A site that mixes exposed aromatic and aliphatic side chains with acidic groups poses a double problem: a binder must cover greasy surface while leaving polar atoms with water or a hydrogen-bond partner. Here the site belonged to a phage tail protein from Bradyrhizobium, and the binder was a nanobody. All structures and effects on binding were computed, not measured.

Target sequence: MPVGEYVSPDGRLKFLVTCPDGDWTVGFDGFPWHTHGSILAELSGQDEISAVERFLADLIGNVSVIALTRISGELTSVWVTDDPQGALRDCRKYGQDDETVEFRLWNGTRVDI

Starting nanobody, numbered sequentially along the chain: EVQLVESGGGLVKPGGSLRLSCAASGFTISDYLMAWFRQAPGKEREFVSAIRTDGSTYYADSVKGRFTISRDNAKNSLYLQMNSLRAEDTAVYYCAAAPPGAPYYDQGQFLVWGQGTLVTVSS

Predicted starting complex, target first:
């Protein structure tokens, strides 16, 4: 059972895996972004637990790219992106003037776009 | 199976109106960030409008005041009311779903996409 709190090696991020009322829910503690095991399972063709485990393994294994959104320097969202180049382009095109995005791996390694 | 299906596109004269619909199956739209994107021929796909789980709405500057996004949770459906249509609104319109809390304009966060419905605004 992958339920738990997962703290990044640099201590700056905490990822939560919960299953309230049978609804697998994953996201970063303190931020609004989250996703659900049901949609991960439907998209991958796996059962929910396997889909959540794969998502978590990719995250903590430094495969997934983590995006950090700031507004006026304040961190407002932490989320996972499959397309960091597109995320940067979209932030510049549609974001607020003082909105920025940067990217890292779970272990703290900066991802330069 | 998880699916989004758009309908309501068509040919309309400038200044006209259309209402697009998007029926969802395999998941509950009220749990997700829902959005409309569009792609004109030869152009990159662009953000049009989004609605968050709490009902907050967002619009690209080019459509503010003319387009209205809404949803009907009982019908598991998303809508886009398009008024005062212009030639530059001609595009294939896509319905899409993303994790709540994602940047509403970020195409890469949208995991489920519809097939699109064509809107043509022409004299």
């Amino acid at each position: 059972m992958p339920v738990g709190e997962y703290v990044s090696p640099d201590g700056r991020l905490k990822f939560l895996v919960t299953c309230p009322d049978g609804d697998w829910t994953v996201g970063f503690d303190g931020f609004p972004w989250h996703t659900h095991g049901s949609i991960l399972a439907e998209l991958s063709g796996q059962d929910e637990i396997s889909a959540v485990e794969r998502f978590l393994a990719d995250l903590i294994g430094n495969v997934s790219v983590i995006a950090l959104t700031r507004i006026s320097g304040e961190l407002t969202s932490v989320w996972v992106t499959d397309d960091p180049q597109g995320a940067l382009r979209d932030c510049r095109k549609y974001g607020q003037d003082d909105e920025t995005v940067e990217f890292r791996l779970w272990n703290g390694t900066r991802v330069d776009i | 199976e998880v699916q989004l299906v758009e309908s309501g596109g068509g040919l309309v004269k400038p200044g006209g109106s259309l209402r697009l619909s998007c029926a969802a199956s395999g998941f509950t739209i009220s749990d997700y960030l829902m959005a409309w994107f569009r792609q004109a021929p030869g152009k990159e796909r662009e953000f049009v409008s989004a609605i968050r789980t709490d009902g907050s709405t967002y619009y690209a500057d080019s459509v503010k005041g003319r387009f209205t996004i809404s949803r009907d949770n009982a019908k598991n459906s998303l809508y886009l009311q398009m008024n005062s249509l212009r030639a530059e609104d001609t595009a294939v319109y896509y319905c899409a779903a993303a994790p709540p809390g994602a940047p509403y304009y970020d195409q890469g966060q949208f995991l489920v996409w519809g097939q699109g419905t064509l809107v043509t605004v022409s004299s």

Each mutant was compared with the parent sequence, meaning the best design up to that point.

Y32R, in the binder's CDR1, was predicted to strongly disfavor binding. The tyrosine had rested against target I39, whereas the arginine mutant had no reliable placement. A flexible, charged side chain was probably a poor substitute for a ring beside this hydrophobic helix residue.

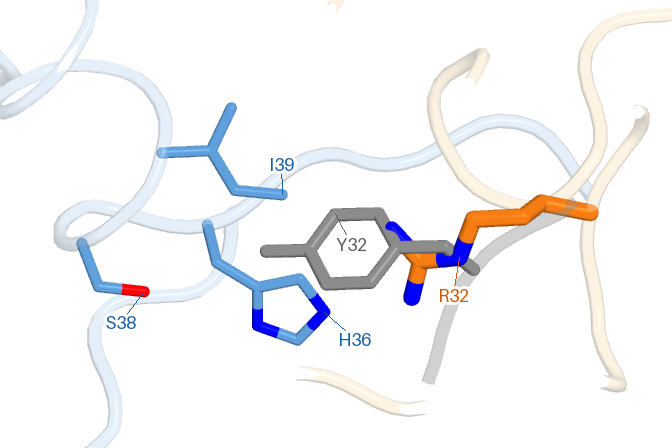
Y32R near target H36, S38 and I39, with the old side chain gray, the new one orange and target residues blue. These views use one predicted model apiece and draw its polar contacts as dashes; some don't hold up in repeat predictions, and the text doesn't count them.

In CDR3, G101S sharply reduced predicted binding. The glycine backbone had hydrogen-bonded to target S77, and serine left the binding mode uncertain. Glycine fits spaces and backbone angles that other residues cannot, so even a small side chain may have disturbed the loop.

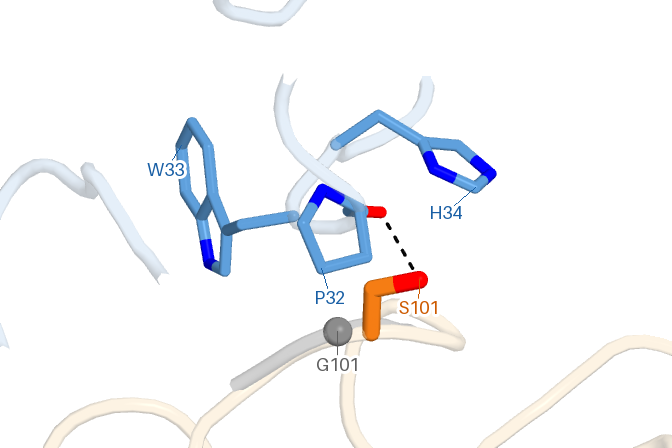
G101S with target P32, W33 and H34.

With G101W applied, binding was expected to be much weaker. No convincing complex replaced the one in which glycine bonded to target S77. Since a small polar residue and a large aromatic one both fared badly, the likely difficulty was having a side chain here at all.

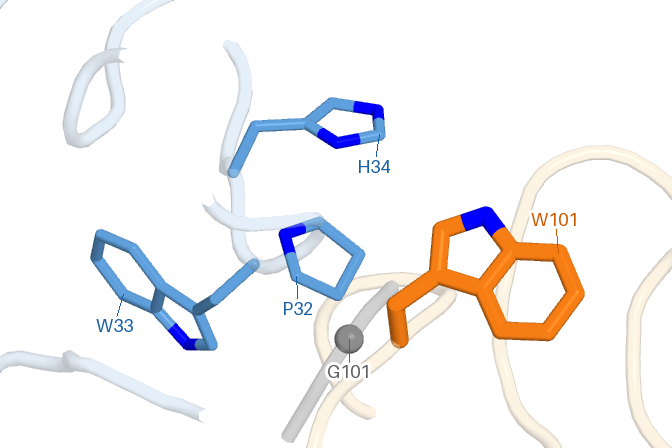
G101W with target P32, W33 and H34.

F27Y, in CDR1, disfavored modelled binding. Phenylalanine had leaned on target I39, but the tyrosine mutant could not be positioned with confidence. The two differ only by a hydroxyl, and the contacts did not reveal why it mattered.

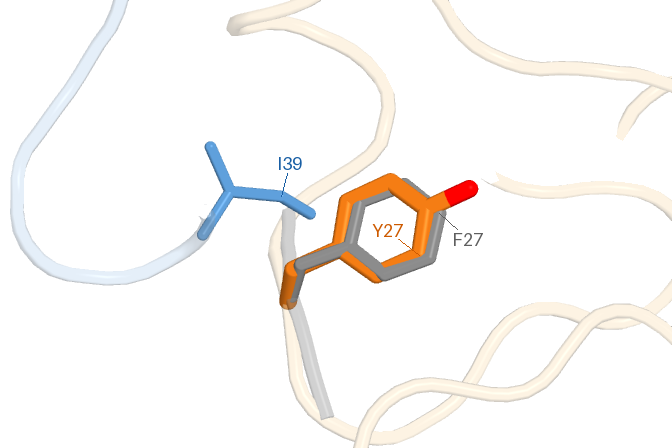
F27Y laid onto the parent's pose, beside target I39.

P100A, in CDR3, boosted predicted binding and was carried forward. Proline had both pressed against target H34 and made a backbone-to-backbone hydrogen bond with it; alanine kept only the bond. Removing the ring may have let the loop settle more comfortably around that pairing.

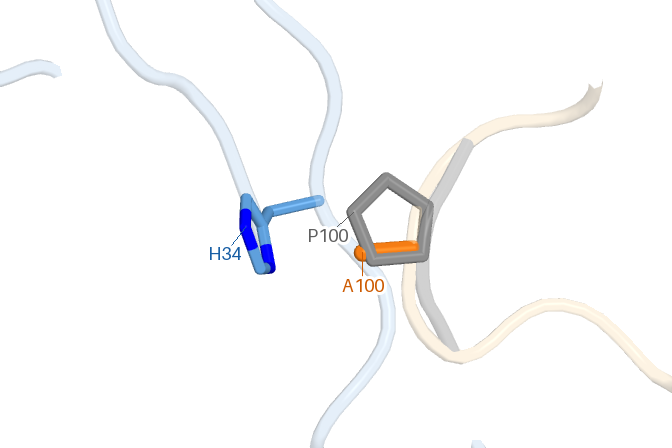
P100A beside target H34.

With A102Y applied to this new parent sequence, computed binding fell steeply. Alanine had only grazed target W33, and tyrosine gave no dependable arrangement of the two proteins. A light contact need not mean spare room, and the ring was probably too large for this part of CDR3.

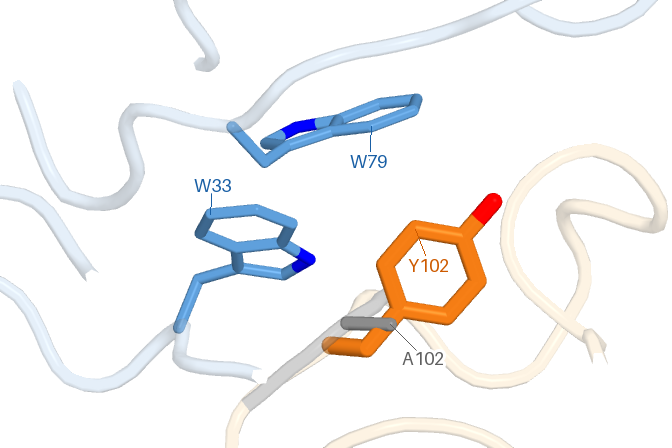
A102Y with target W33 and W79.

G108N, also in CDR3, was predicted to disfavor binding. Glycine had made no lasting target contact, while asparagine lay against target D83 and hydrogen-bonded to it. The new bond perhaps failed to repay the cost of displacing water or losing glycine's backbone freedom.

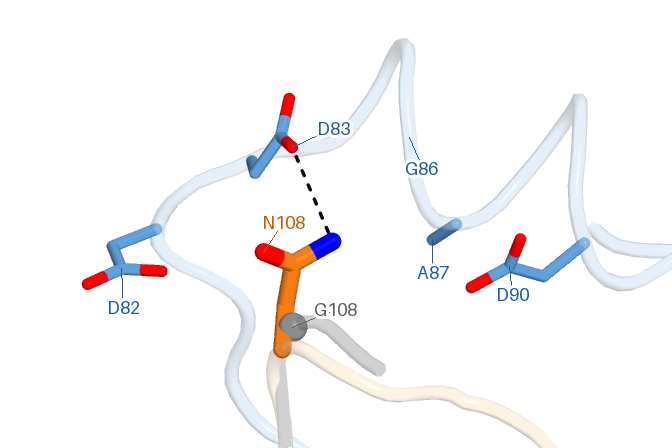
G108N with target D82, D83, G86, A87 and D90.

D106Y did not appreciably alter predicted binding and was not kept. This CDR3 aspartate had touched target W79 and A87 while sitting near the like charge of target D90. Tyrosine removed that repulsion, extended the packing to target G86 and D90, and hydrogen-bonded to target D83, including its backbone. The richer contacts brought no evident net benefit.

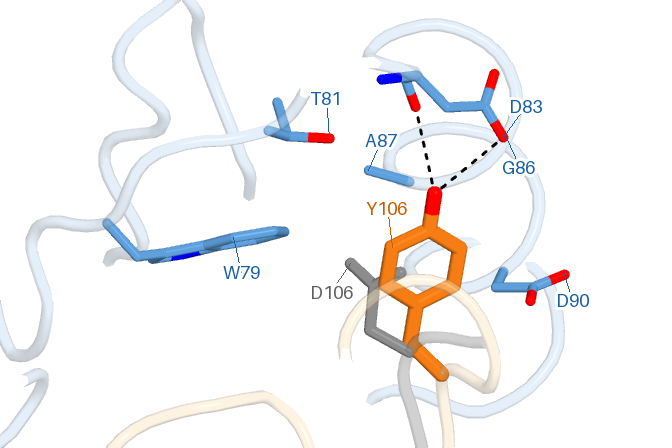
D106Y with target W79, T81, D83, G86, A87 and D90.

With F27Y applied again, now alongside P100A, modelled binding was roughly maintained, and the parent sequence stood. Tyrosine gave up the contact with target I39, while the backbone of binder V2 gained a hydrogen bond to target E42. These may have offset each other, although the hydroxyl offered no advantage in either background.

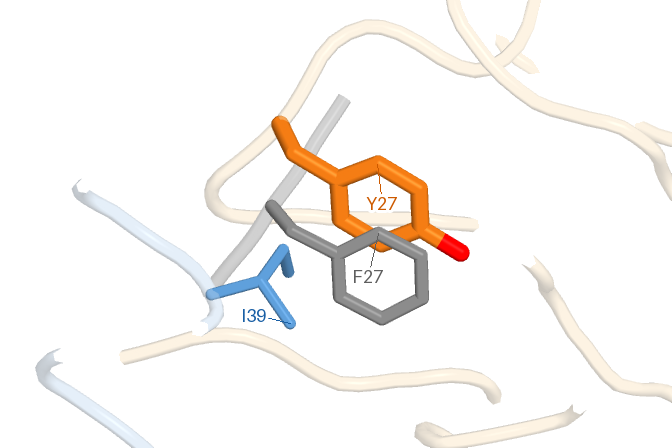
F27Y beside target I39.

P99E, in CDR3, strongly disfavored predicted binding. Proline had nestled against target W33 and T35, and glutamate left no well-defined complex. The change plausibly cost both a nonpolar contact and a restraint on the loop's shape.

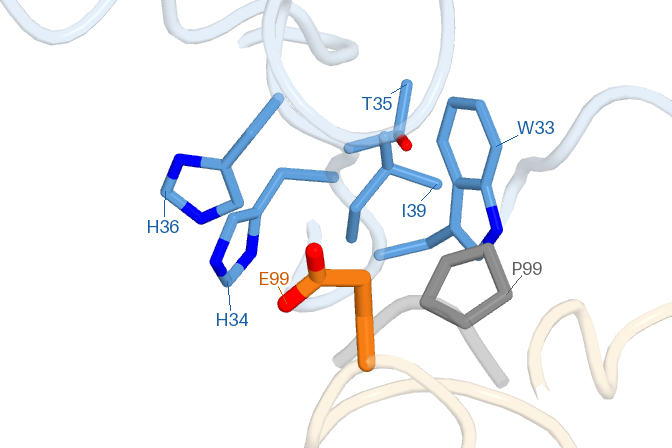
P99E with target W33, H34, T35, H36 and I39.

In CDR1, D31T left computed binding about the same, so aspartate stayed. It had been close to the negatively charged target D23, whereas threonine merely brushed target H36. The repulsion was presumably mild, as it often is where water screens charges.

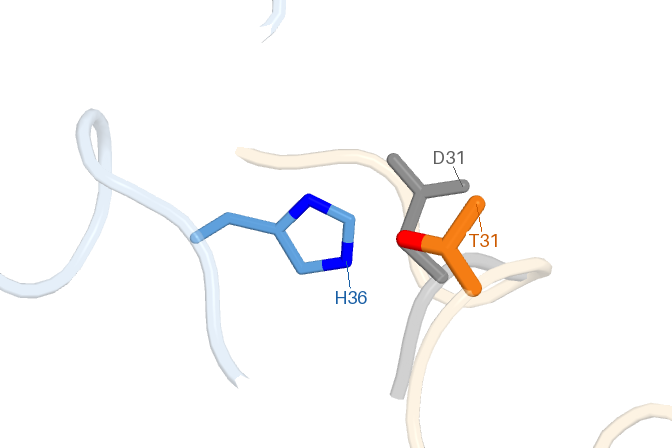
D31T beside target H36.

With D106W applied, binding was predicted to be greatly reduced. Tryptophan retained the contacts with target W79 and A87 and spread over target D83, G86 and D90, but lacked the hydrogen bonds tyrosine had made. Covering acidic groups without giving them partners could explain the difference between the two aromatics.

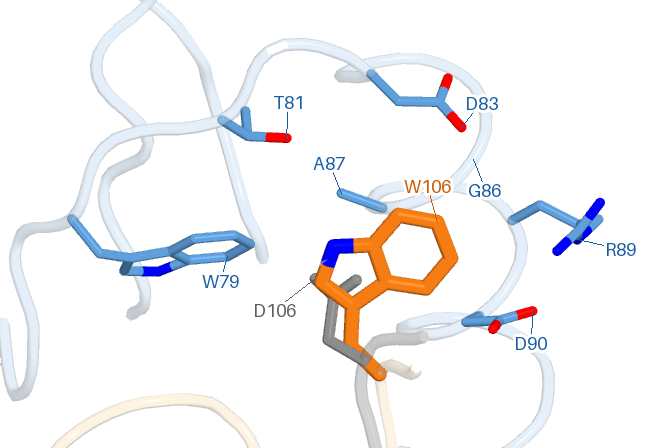
D106W with target W79, T81, D83, G86, A87, R89 and D90.

Y104P, within CDR3, favored modelled binding and joined P100A in the parent sequence. Neither residue touched the target consistently, and binder F27 lost its contact with target I39, so the contacts did not explain the gain. Proline may have helped hold the loop in its bound shape.

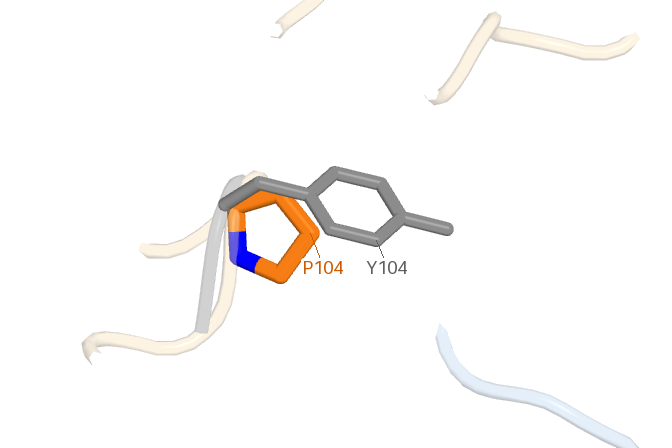
Y104P, with no target residue close enough to be drawn.

In this background, A102S boosted predicted binding and was also retained. Alanine's glancing contact with target W33 became a hydrogen bond from serine. Together with the tyrosine result, this suggested a position with room for a small polar group but not a bulky ring.

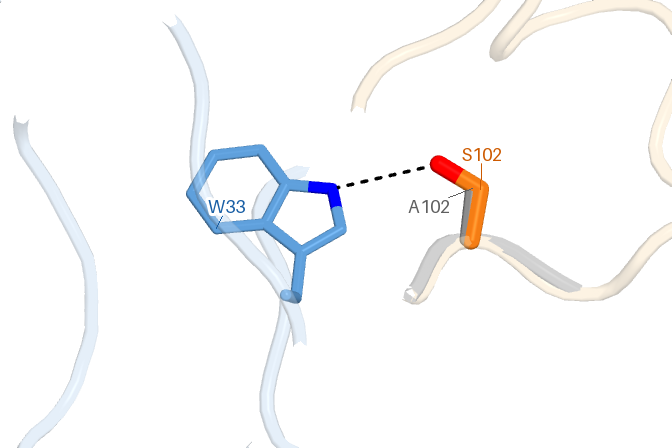
A102S beside target W33.

With D106Y applied to the updated parent sequence, predicted binding was reduced. Tyrosine again covered target W79, G86, A87 and D90, and hydrogen-bonded to target T81 as well as D83. However, binder D31 lost the hydrogen bonds it by then made to target H34 and H36, and the backbone of binder Q107 lost its bond to target D90. These losses elsewhere may explain why a formerly neutral change now carried a cost.

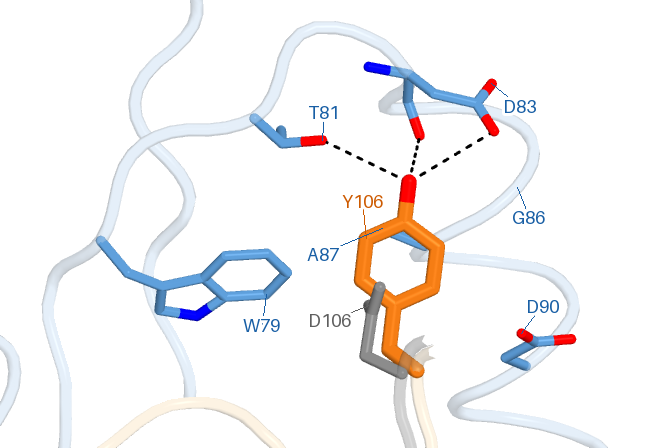
D106Y with target W79, T81, D83, G86, A87 and D90.

P99L, in CDR3, heavily disfavored computed binding. Proline's fit against target W33 and T35 gave way to an uncertain placement of the binder. Because nonpolar leucine fared badly just as glutamate had, proline's compact shape or constrained backbone probably mattered more than hydrophobicity alone.

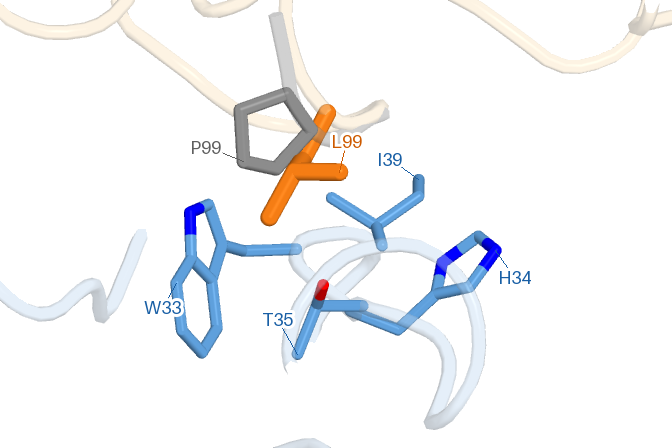
P99L with target W33, H34, T35 and I39.

In the same loop, Y105K greatly reduced predicted binding. Tyrosine had lain across target D90, C91, Y94 and G95 and hydrogen-bonded to target E99; lysine kept only the Y94 contact. Among other shifts, binder D31 lost its bonds to target H34 and H36, and binder F47 its backbone bond to target Y94. A positive charge, even near acidic residues, apparently could not replace a broad ring tipped with a hydroxyl.

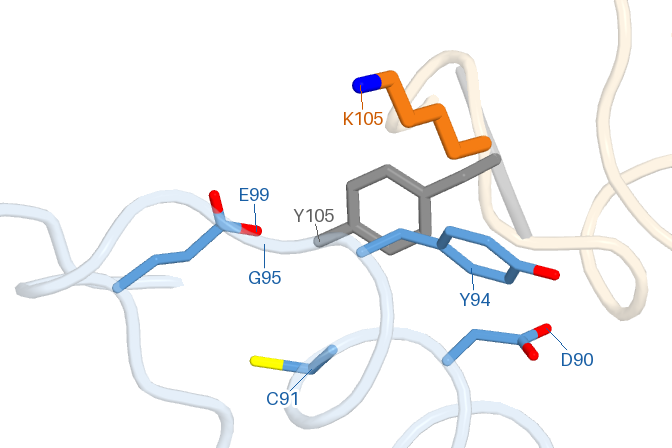
Y105K with target D90, C91, Y94, G95 and E99.

The best design of the series carried P100A+A102S+Y104P and was predicted to bind far better than the start, with a confidently modelled interface.

Final sequence: EVQLVESGGGLVKPGGSLRLSCAASGFTISDYLMAWFRQAPGKEREFVSAIRTDGSTYYADSVKGRFTISRDNAKNSLYLQMNSLRAEDTAVYYCAAAPAGSPPYDQGQFLVWGQGTLVTVSS

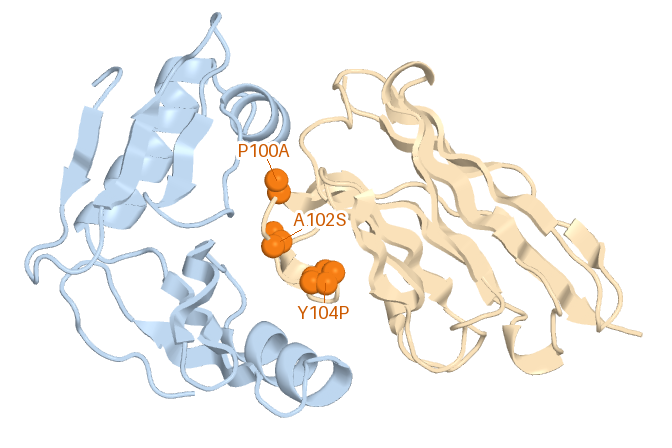
The whole final complex, with the target pale blue, the binder pale orange and side chains that differ from the start as orange spheres.

Overall, the predictions favored a carefully shaped CDR3. On the binder, that meant proline at 99 against target W33 and T35, alanine at 100 pairing its backbone with target H34, glycine at 101, a small hydroxyl side chain at 102 for target W33, proline at 104, and tyrosine at 105 reaching target Y94 and E99. Outside that loop, they preferred an aromatic residue at binder position 32 against target I39. Binder P103 and Q109 met target W79, and binder V2, L111 and V112 covered the helix around target I39, although these positions were never varied.

The predictions argued against charged replacements at binder positions 32, 99 and 105, leucine at 99, bulk at 102, and giving up the glycines at 101 and 108. Tyrosine at 27 and aromatics at 106 were neutral at best. For this target, they favored small changes suited to the loop's shape over larger side chains that simply touched more surface.